# Side-chain replacements in a minibinder against a Pediococcus flavodoxin-like protein

The target was a flavodoxin-like domain-containing protein from Pediococcus.

Target sequence: MAKKVLIATYSRTGTTAKVAKALYELLPDADRFTIEVAPGIFSEEMTEVSEQATKQTETGNFPPLSKAIPNVSLYDLILVGSPVWNGAPATPIHSFLTDLQGYQGVVAPFYTFGGDPGIFEKTFKEWAGDLQVKAGHGGEKDLAAWVDELVK

Starting binder: VTDAQYRRLVEILRHFVAHGRLTRRQFRFFARQQARLKRRFEREIGRVDPALARAYEELVRQSMGD

A model of the two together, with the target as the first chain:
Amino acid sequence: MAKKVLIATYSRTGTTAKVAKALYELLPDADRFTIEVAPGIFSEEMTEVSEQATKQTETGNFPPLSKAIPNVSLYDLILVGSPVWNGAPATPIHSFLTDLQGYQGVVAPFYTFGGDPGIFEKTFKEWAGDLQVKAGHGGEKDLAAWVDELVK
Amino acid sequence: VTDAQYRRLVEILRHFVAHGRLTRRQFRFFARQQARLKRRFEREIGRVDPALARAYEELVRQSMGD
């Protein structure tokens, strides 16, 4: 049976969005959702984004999504794309996972990073709460093998 | 912020300058803690030691994706 898939992606400057585009080609029937927050929430300067994300995490004041998530009850699998920030998911991912609580299918993250992914998947699983999380994928290599494993 | 965490940050930065890379444990500490220590680092070291300031900026870049 073919799985019904949603690809939900946060990308600040486009690098994660490029990986999502490769996934669209592997999964042409998947629906697509752009995870967004209000303009001006994040600086254009990377070191300032790092500080903003730390403050949001420490205070628990994660930025609300500027678009409501779709009705997810139809999906068997949601692929969640994020850059790595401070060794963790970008903070809009926390807001997305909060809004996703109650979803009964599987989530799996894909992520982009500069040097090292840190503890991205550990933190993602912590933020996911009761959601069913499967192993994610870092970077843009070997995406087809990862997708094939998840859609079996 | 504690003096011990700050000294560890400075040691990690010096290690990076000397060796060009961090251990996984050092990198995890940096990625998780650096933002809390940044103001003190800038005040005490970053303005007077360009090599450590550049190391700090490079390691932040390594801890961030897009």
């Amino acid at each position: 049976m073919a799985k019904k898939v949603l690809i939900a992606t946060y990308s600040r400057t486009g690098t994660t969005a490029k990986v999502a585009k490769a996934l669209y080609e592997l999964l042409p029937d998947a629906d697509r959702f752009t995870i967004e927050v209000a303009p001006g929430i994040f600086s254009e300067e990377m070191t300032e984004v790092s500080e903003q994300a730390t403050k949001q995490t420490e205070t628990g004041n994660f930025p609300p999504l500027s678009k409501a998530i779709p009705n997810v009850s139809l999906y068997d699998l949601i692929l969640v794309g994020s850059p790595v920030w401070n060794g963790a998911p970008a903070t809009p991912i926390h807001s997305f996972l909060t809004d996703l609580q109650g979803y009964q299918g599987v989530v799996a993250p894909f992520y982009t990073f500069g040097g090292d992914p840190g503890i991205f998947e550990k933190t993602f699983k912590e933020w996911a709460g009761d959601l069913q999380v499967k192993a994610g994928h870092g970077g843009e290599k070997d995406l087809a093998a990862w997708v094939d494993e998840l859609v079996k | 912020v504690t003096d011990a965490q700050y000294r560890r940050l400075v040691e990690i930065l010096r290690h990076f300058v000397a060796h060009g890379r961090l251990t996984r444990r050092q990198f995890r500490f940096f990625a998780r803690q650096q933002a809390r220590l940044k103001r003190r680092f800038e005040r005490e070291i970053g303005r007077v030691d360009p090599a450590l300031a550049r190391a700090y900026e490079e390691l932040v870049r390594q801890s961030m994706g897009d």

All structures and binding effects described here were computed predictions, not measurements.

## 1. Q34H and M64K

The starting binder served as the first template, meaning the best design so far. Its Gln34, in the second helix, hydrogen-bonded to target Ser50. Its Met64, ending the third helix, lay against target Met46, Val49, Ser50 and Trp85 and formed a backbone hydrogen bond with Gly114.

Applied together, Q34H and M64K were predicted to be highly detrimental to binding. The candidate could not be placed reliably on the target. Putting a charged lysine into a largely hydrophobic patch was a plausible cause, although histidine may also have disrupted the bond to Ser50.

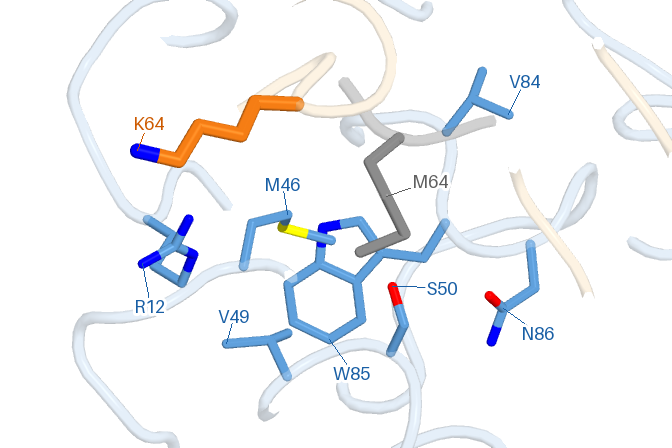
M64K near target Met46, Val49, Ser50 and Trp85, with the old side chain gray, the new one orange and target residues blue. Only one of the repeated predictions is pictured each time, with dashes for its possible hydrogen bonds; some don't hold up in repeat predictions, and the text doesn't count them.

## 2. R24Y and D66W

Binder Arg24, in the second helix, only grazed target Gly118. The terminal Asp66 hydrogen-bonded to target Ser11, Arg12, Thr13, Thr15 and Thr16 and rested against Pro83.

With R24Y and D66W, the candidate was modelled as a far looser binder than the template. No dependable bound arrangement emerged. Tryptophan may have been too bulky for that polar site, but its effect could not be separated from the tyrosine's.

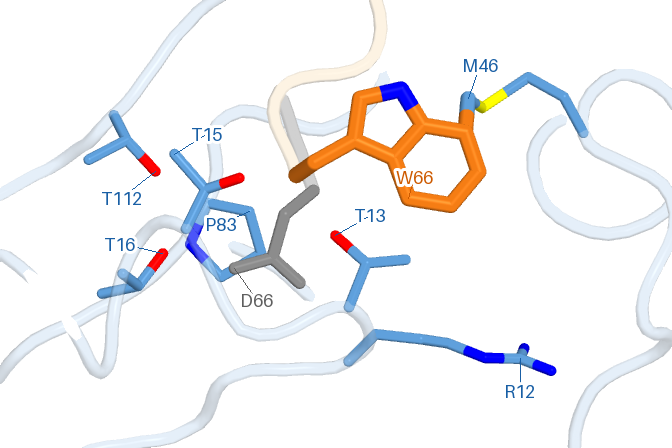
D66W beside target Arg12, Thr13, Thr15, Thr16 and Pro83.

## 3. R39H

Arg39, in the binder's second helix, had no lasting contact with the target. With R39H, the binder was expected to grip about as well as before.

His39 just brushed target Glu51, apparently too lightly to matter, and the replacement was not kept.

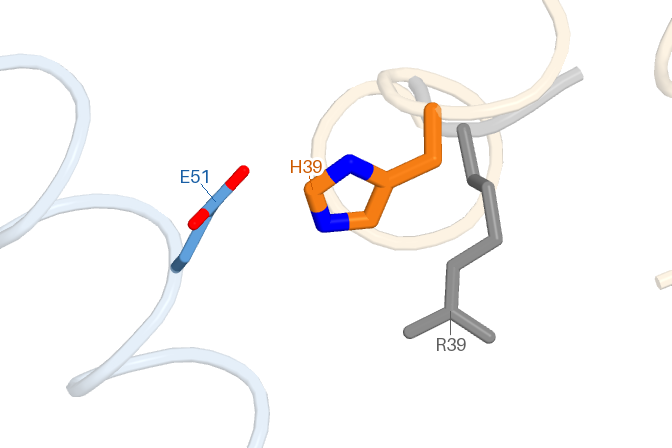
R39H near target Glu51.

## 4. A31Y and D66N

Binder Ala31, in the second helix, sat against target Asn86, while Asp66 held its hydrogen-bond network around target Ser11 to Thr16. Under A31Y and D66N, predicted binding was preserved.

Tyr31 spread across the target's loop residues Asn86, Gly87 and Gly118, but Asn66 made only a backbone hydrogen bond to Ser11. Binder Arg32, Lys38 and Arg61 also stopped packing against target Ile119, Glu51 and Met46, respectively. Gains and losses may have cancelled, and the template stayed unchanged.

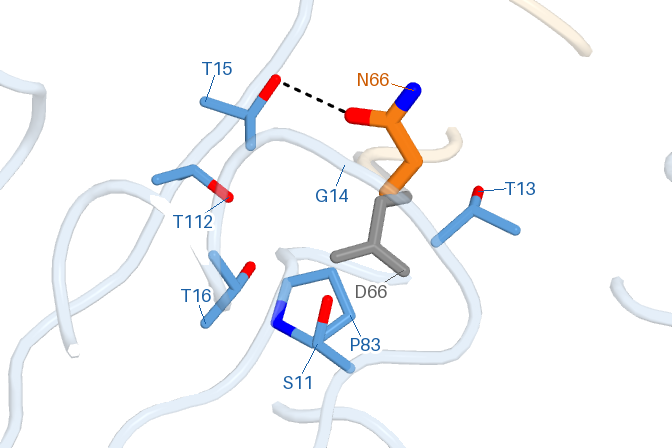
D66N among target Ser11, Thr13, Thr15 and Thr16.

## 5. D66N

This candidate changed only the binder's Asp66, removing the side-chain charge from its network with target Ser11 to Thr16. The D66N variant bound about equally well in the model.

Asn66 hydrogen-bonded to target Ser11 and Thr13. Elsewhere, binder Phe27 reached target Gly115 and binder Gln34 bonded to Asn86, while the salt bridge from binder Arg36 to target Glu58 disappeared. The aspartate's network seemed less important than it looked. Since this result matched the previous one, A31Y had evidently added little. The asparagine was not adopted.

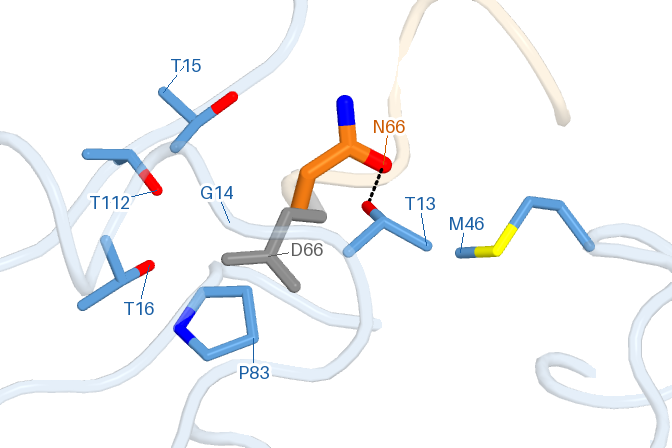
D66N beside target Thr13, Gly14, Thr15 and Thr16.

## 6. R32N and A35K

In the binder's second helix, Arg32 leaned on target Ile119 and Ala35 on target Thr54. The R32N and A35K replacements were predicted to be detrimental to binding.

The candidate's position on the target was uncertain. The Arg32 contact had vanished in candidate 4 without a net penalty, so suspicion fell on the long lysine crowding the target helix, though neither replacement was tested alone.

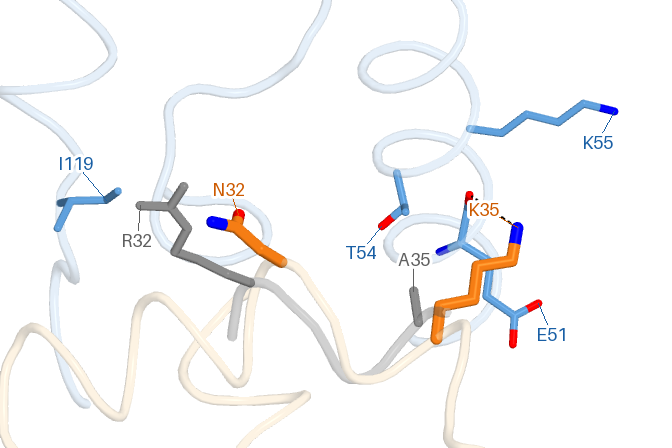
A35K and R32N near target Glu51, Thr54, Lys55 and Ile119.

## 7. R28W

Binder Arg28, also in the second helix, rested on target Ile119. R28W produced a candidate computed to be about as tight a binder as the template.

Trp28 covered both Gly118 and Ile119 of the target, while binder Asp66 lost its hydrogen bond to the Thr13 backbone. The site apparently had room for a large aromatic ring without rewarding it, and arginine stayed.

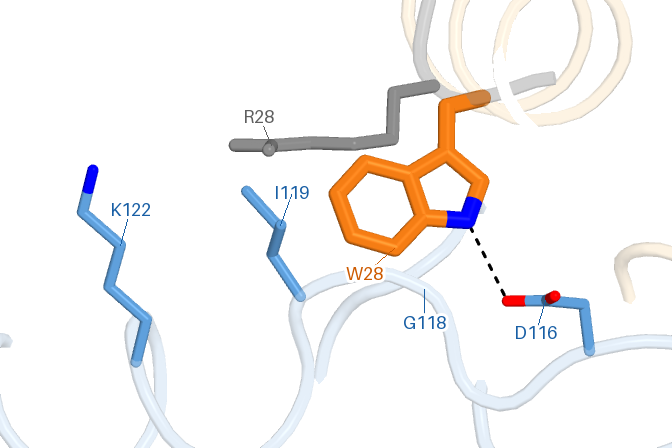
R28W near target Asp116, Gly118, Ile119 and Lys122.

## 8. R28N and Q62P

Binder Arg28 touched target Ile119, and Gln62, late in the third helix, lay against target Gly115 and shared a backbone hydrogen bond with it. With R28N and Q62P, the binder was predicted to grip worse.

The model gave no trustworthy complex. Proline lacks a backbone amide hydrogen and tends to distort helices, so it may have disturbed the pairing with the target's glycine loop. A cost from Asn28 could not be excluded.

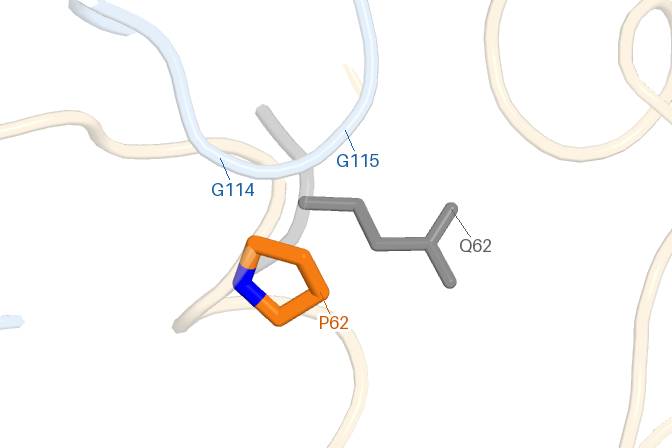
Q62P beside target Gly114 and Gly115.

## 9. R28H and R61Q

These replacements removed the binder arginines that touched target Ile119 and, from the third helix, target Met46. Modelled binding under R28H and R61Q was essentially unchanged.

His28 settled against target Gly118, and Gln61 still lay on Met46. Neither positive charge appeared essential, as might be expected for contacts with hydrophobic side chains. The template was retained.

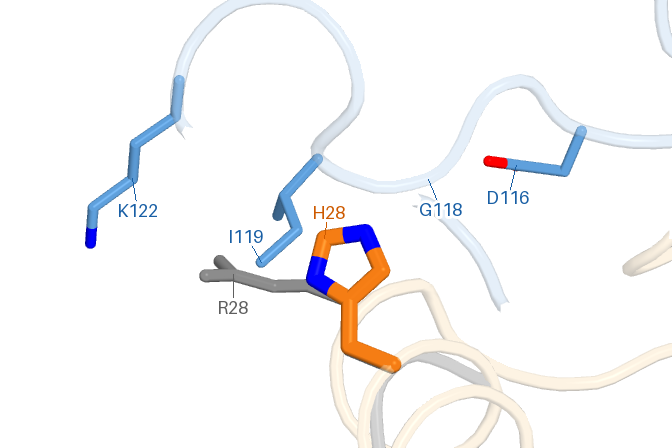
R28H near target Asp116, Gly118, Ile119 and Lys122.

## 10. D66K

Here the side-chain charge was reversed at binder Asp66, which faced target Ser11 to Thr16. By prediction, the D66K variant bound about as well as the template.

Lys66 made only a backbone hydrogen bond to target Thr13. Binder Phe27 gained contact with target Gly115, while binder Ala31 and Arg61 left Asn86 and Met46. Tolerance of both asparagine and lysine suggested an adaptable chain end that contributed little. Aspartate remained.

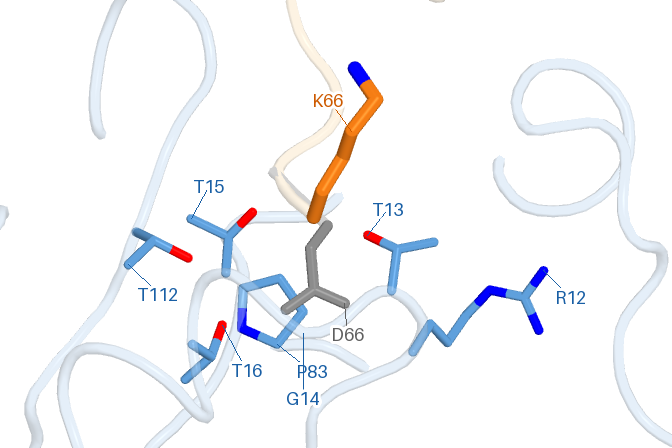
D66K among target Arg12, Thr13, Thr15 and Thr16.

## 11. R61K

Binder Arg61 lay against target Met46. Applied to this binder, R61K was predicted to be neutral.

Lys61 gave up that contact and merely skimmed target Gly114. Together with the earlier glutamine, this suggested a peripheral position, and the replacement was dropped.

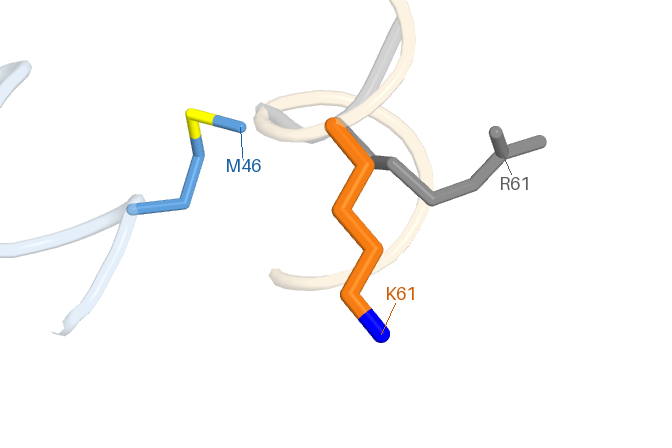
R61K near target Met46.

## 12. R39H and S63A

Binder Arg39 made no steady contact, whereas Ser63, in the third helix, formed a backbone hydrogen bond with target Asn86. Combining R39H and S63A gave a tighter predicted binder, which became the new template.

His39 now pressed against target Glu51 and hydrogen-bonded to it, and Ala63 kept the backbone bond. Binder Phe27, Lys38 and Val60 gained contacts with target Gly115, Thr47 and Met46, respectively. Binder Arg32 left Ile119, Lys38 stopped packing against Glu51, and Asp66 lost its bond to Ser11.

R39H alone had been neutral, so the gain seemed to need S63A, either by itself or in cooperation with the histidine. Alanine favors helices more than serine does and may have steadied this segment.

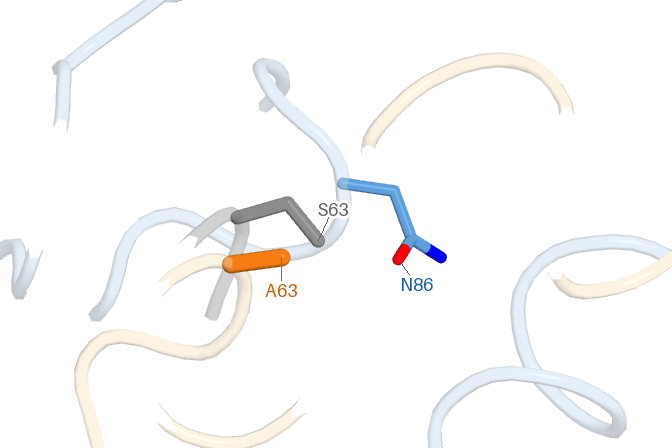
S63A beside target Asn86.

## 13. E57R and Q62L

In the template's third helix, Glu57 had no persistent target contact, and Gln62 paired its backbone with target Gly115. With E57R and Q62L, the binder was computed to grip better, and both replacements were carried forward.

Leu62 lay against target Gly114 and made its backbone hydrogen bond there instead. Arg57 lightly touched target Thr47, and binder Lys38 again packed against Glu51. Leucine may have fitted the exposed glycine backbone well, while arginine may have suited the acidic target helix nearby. Their contributions were not separated.

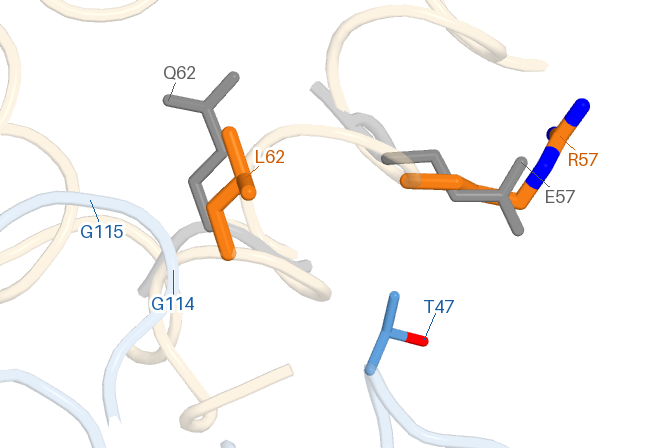
Q62L and E57R with target Thr47, Gly114 and Gly115.

## 14. F27R and A63P

Binder Phe27, in the second helix, covered target Gly115 and Asp116, and Ala63 held the backbone bond to target Asn86. Predicted binding under F27R and A63P was severely impaired, and the template stood.

No convincing placement was found. Arginine removed a flat aromatic surface from the target loop, while proline could have distorted the backbone facing Asn86. Either might have been responsible.

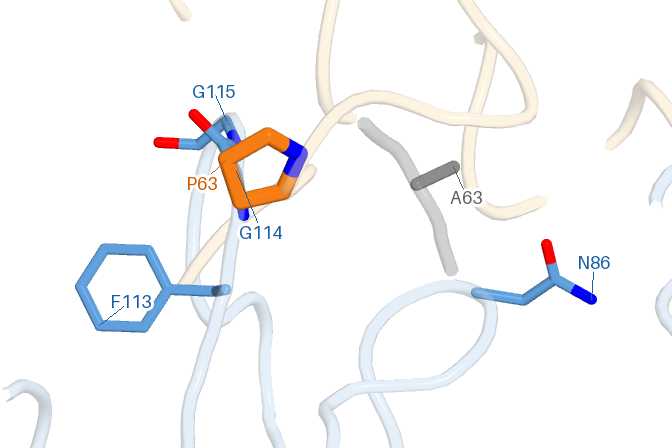
A63P, with the variant laid onto the earlier design's pose, near target Asn86, Phe113, Gly114 and Gly115.

## 15. Q34N

In the current template, Gln34 hydrogen-bonded to both Ser50 and Asn86 of the target. The Q34N variant bound better in the model and became the template.

Asn34 kept both partners, and binder Met64 gained a backbone hydrogen bond to target Trp85. Shorter by a methylene group, asparagine may have bridged the same gap with less flexibility and let the neighboring helix end seat more snugly.

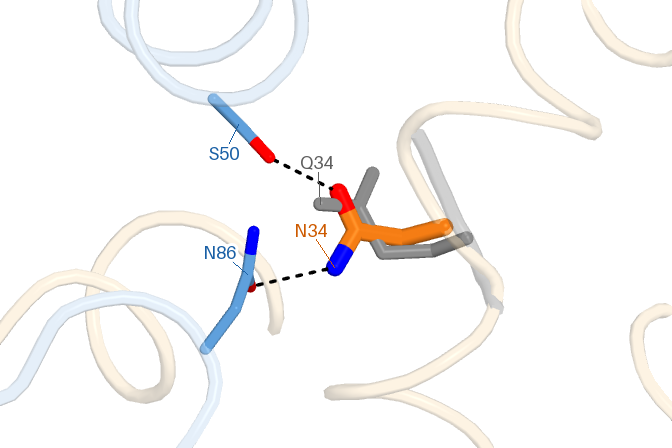
Q34N with target Ser50 and Asn86.

## 16. Y56N and R57Q

In the binder's third helix, Tyr56 rested on target Thr47, which Arg57 touched only faintly. Together, Y56N and R57Q were predicted to be strongly detrimental and were not kept.

Neither new residue held a target contact, and binder Met64 lost its bond to target Trp85. Removing the aromatic ring may have uncovered Thr47 and loosened the helix, although losing the positive charge could also have mattered.

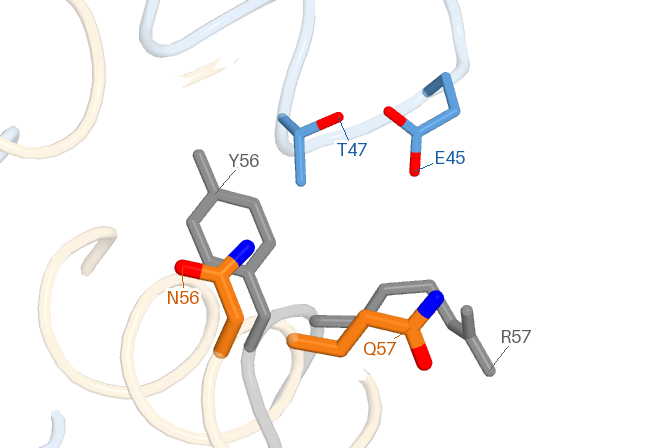
Y56N and R57Q near target Glu45 and Thr47.

## The resulting design and the target's preferences

The best design overall was candidate 15, carrying Q34N, R39H, E57R, Q62L and S63A. It was predicted to bind far better than the starting binder, with a confidently modelled interface.

Final binder: VTDAQYRRLVEILRHFVAHGRLTRRQFRFFARQNARLKHRFEREIGRVDPALARAYRELVRLAMGD

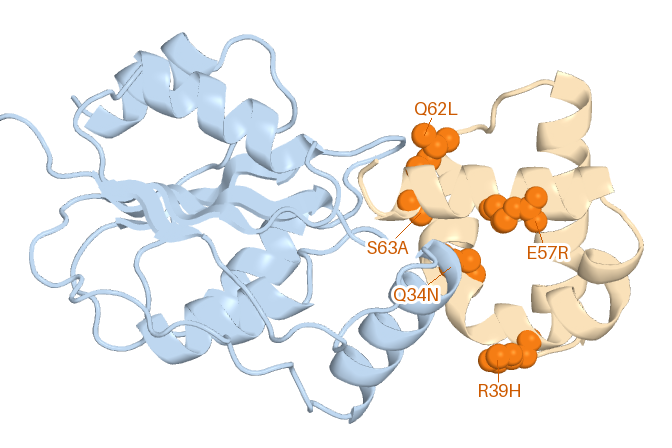
The final complex, with the target pale blue, the binder pale orange and side chains that differ from the start shown as orange spheres.

The predictions favored hydrophobic cover for the target patch formed by Met46, Thr47, Val49 and Trp85, supplied by binder Tyr56, Val60 and Met64. Binder Phe27 and Leu62 covered the target loop from Gly114 to Asp116, while Ala63 and Gly65 paired their backbones with target Asn86 and Val84.

Along the binder's second helix, the favored design had a short amide at position 34, bridging target Ser50 and Asn86, and a small alanine at 35. Binder Arg28, Arg36 and Lys38 formed salt bridges with target Asp116, Glu58 and Glu51, respectively, and His39 also hydrogen-bonded to Glu51. Binder positions 28, 31, 61 and 66 tolerated some variation without a predicted gain, and Asp66 ultimately just rested on target Met46.

The predictions argued against proline at binder positions 62 and 63, lysine at 35 or 64, tryptophan at 66, and giving up the aromatic rings at 27 and 56. Each of these warnings came from a paired replacement, so each remained an inference.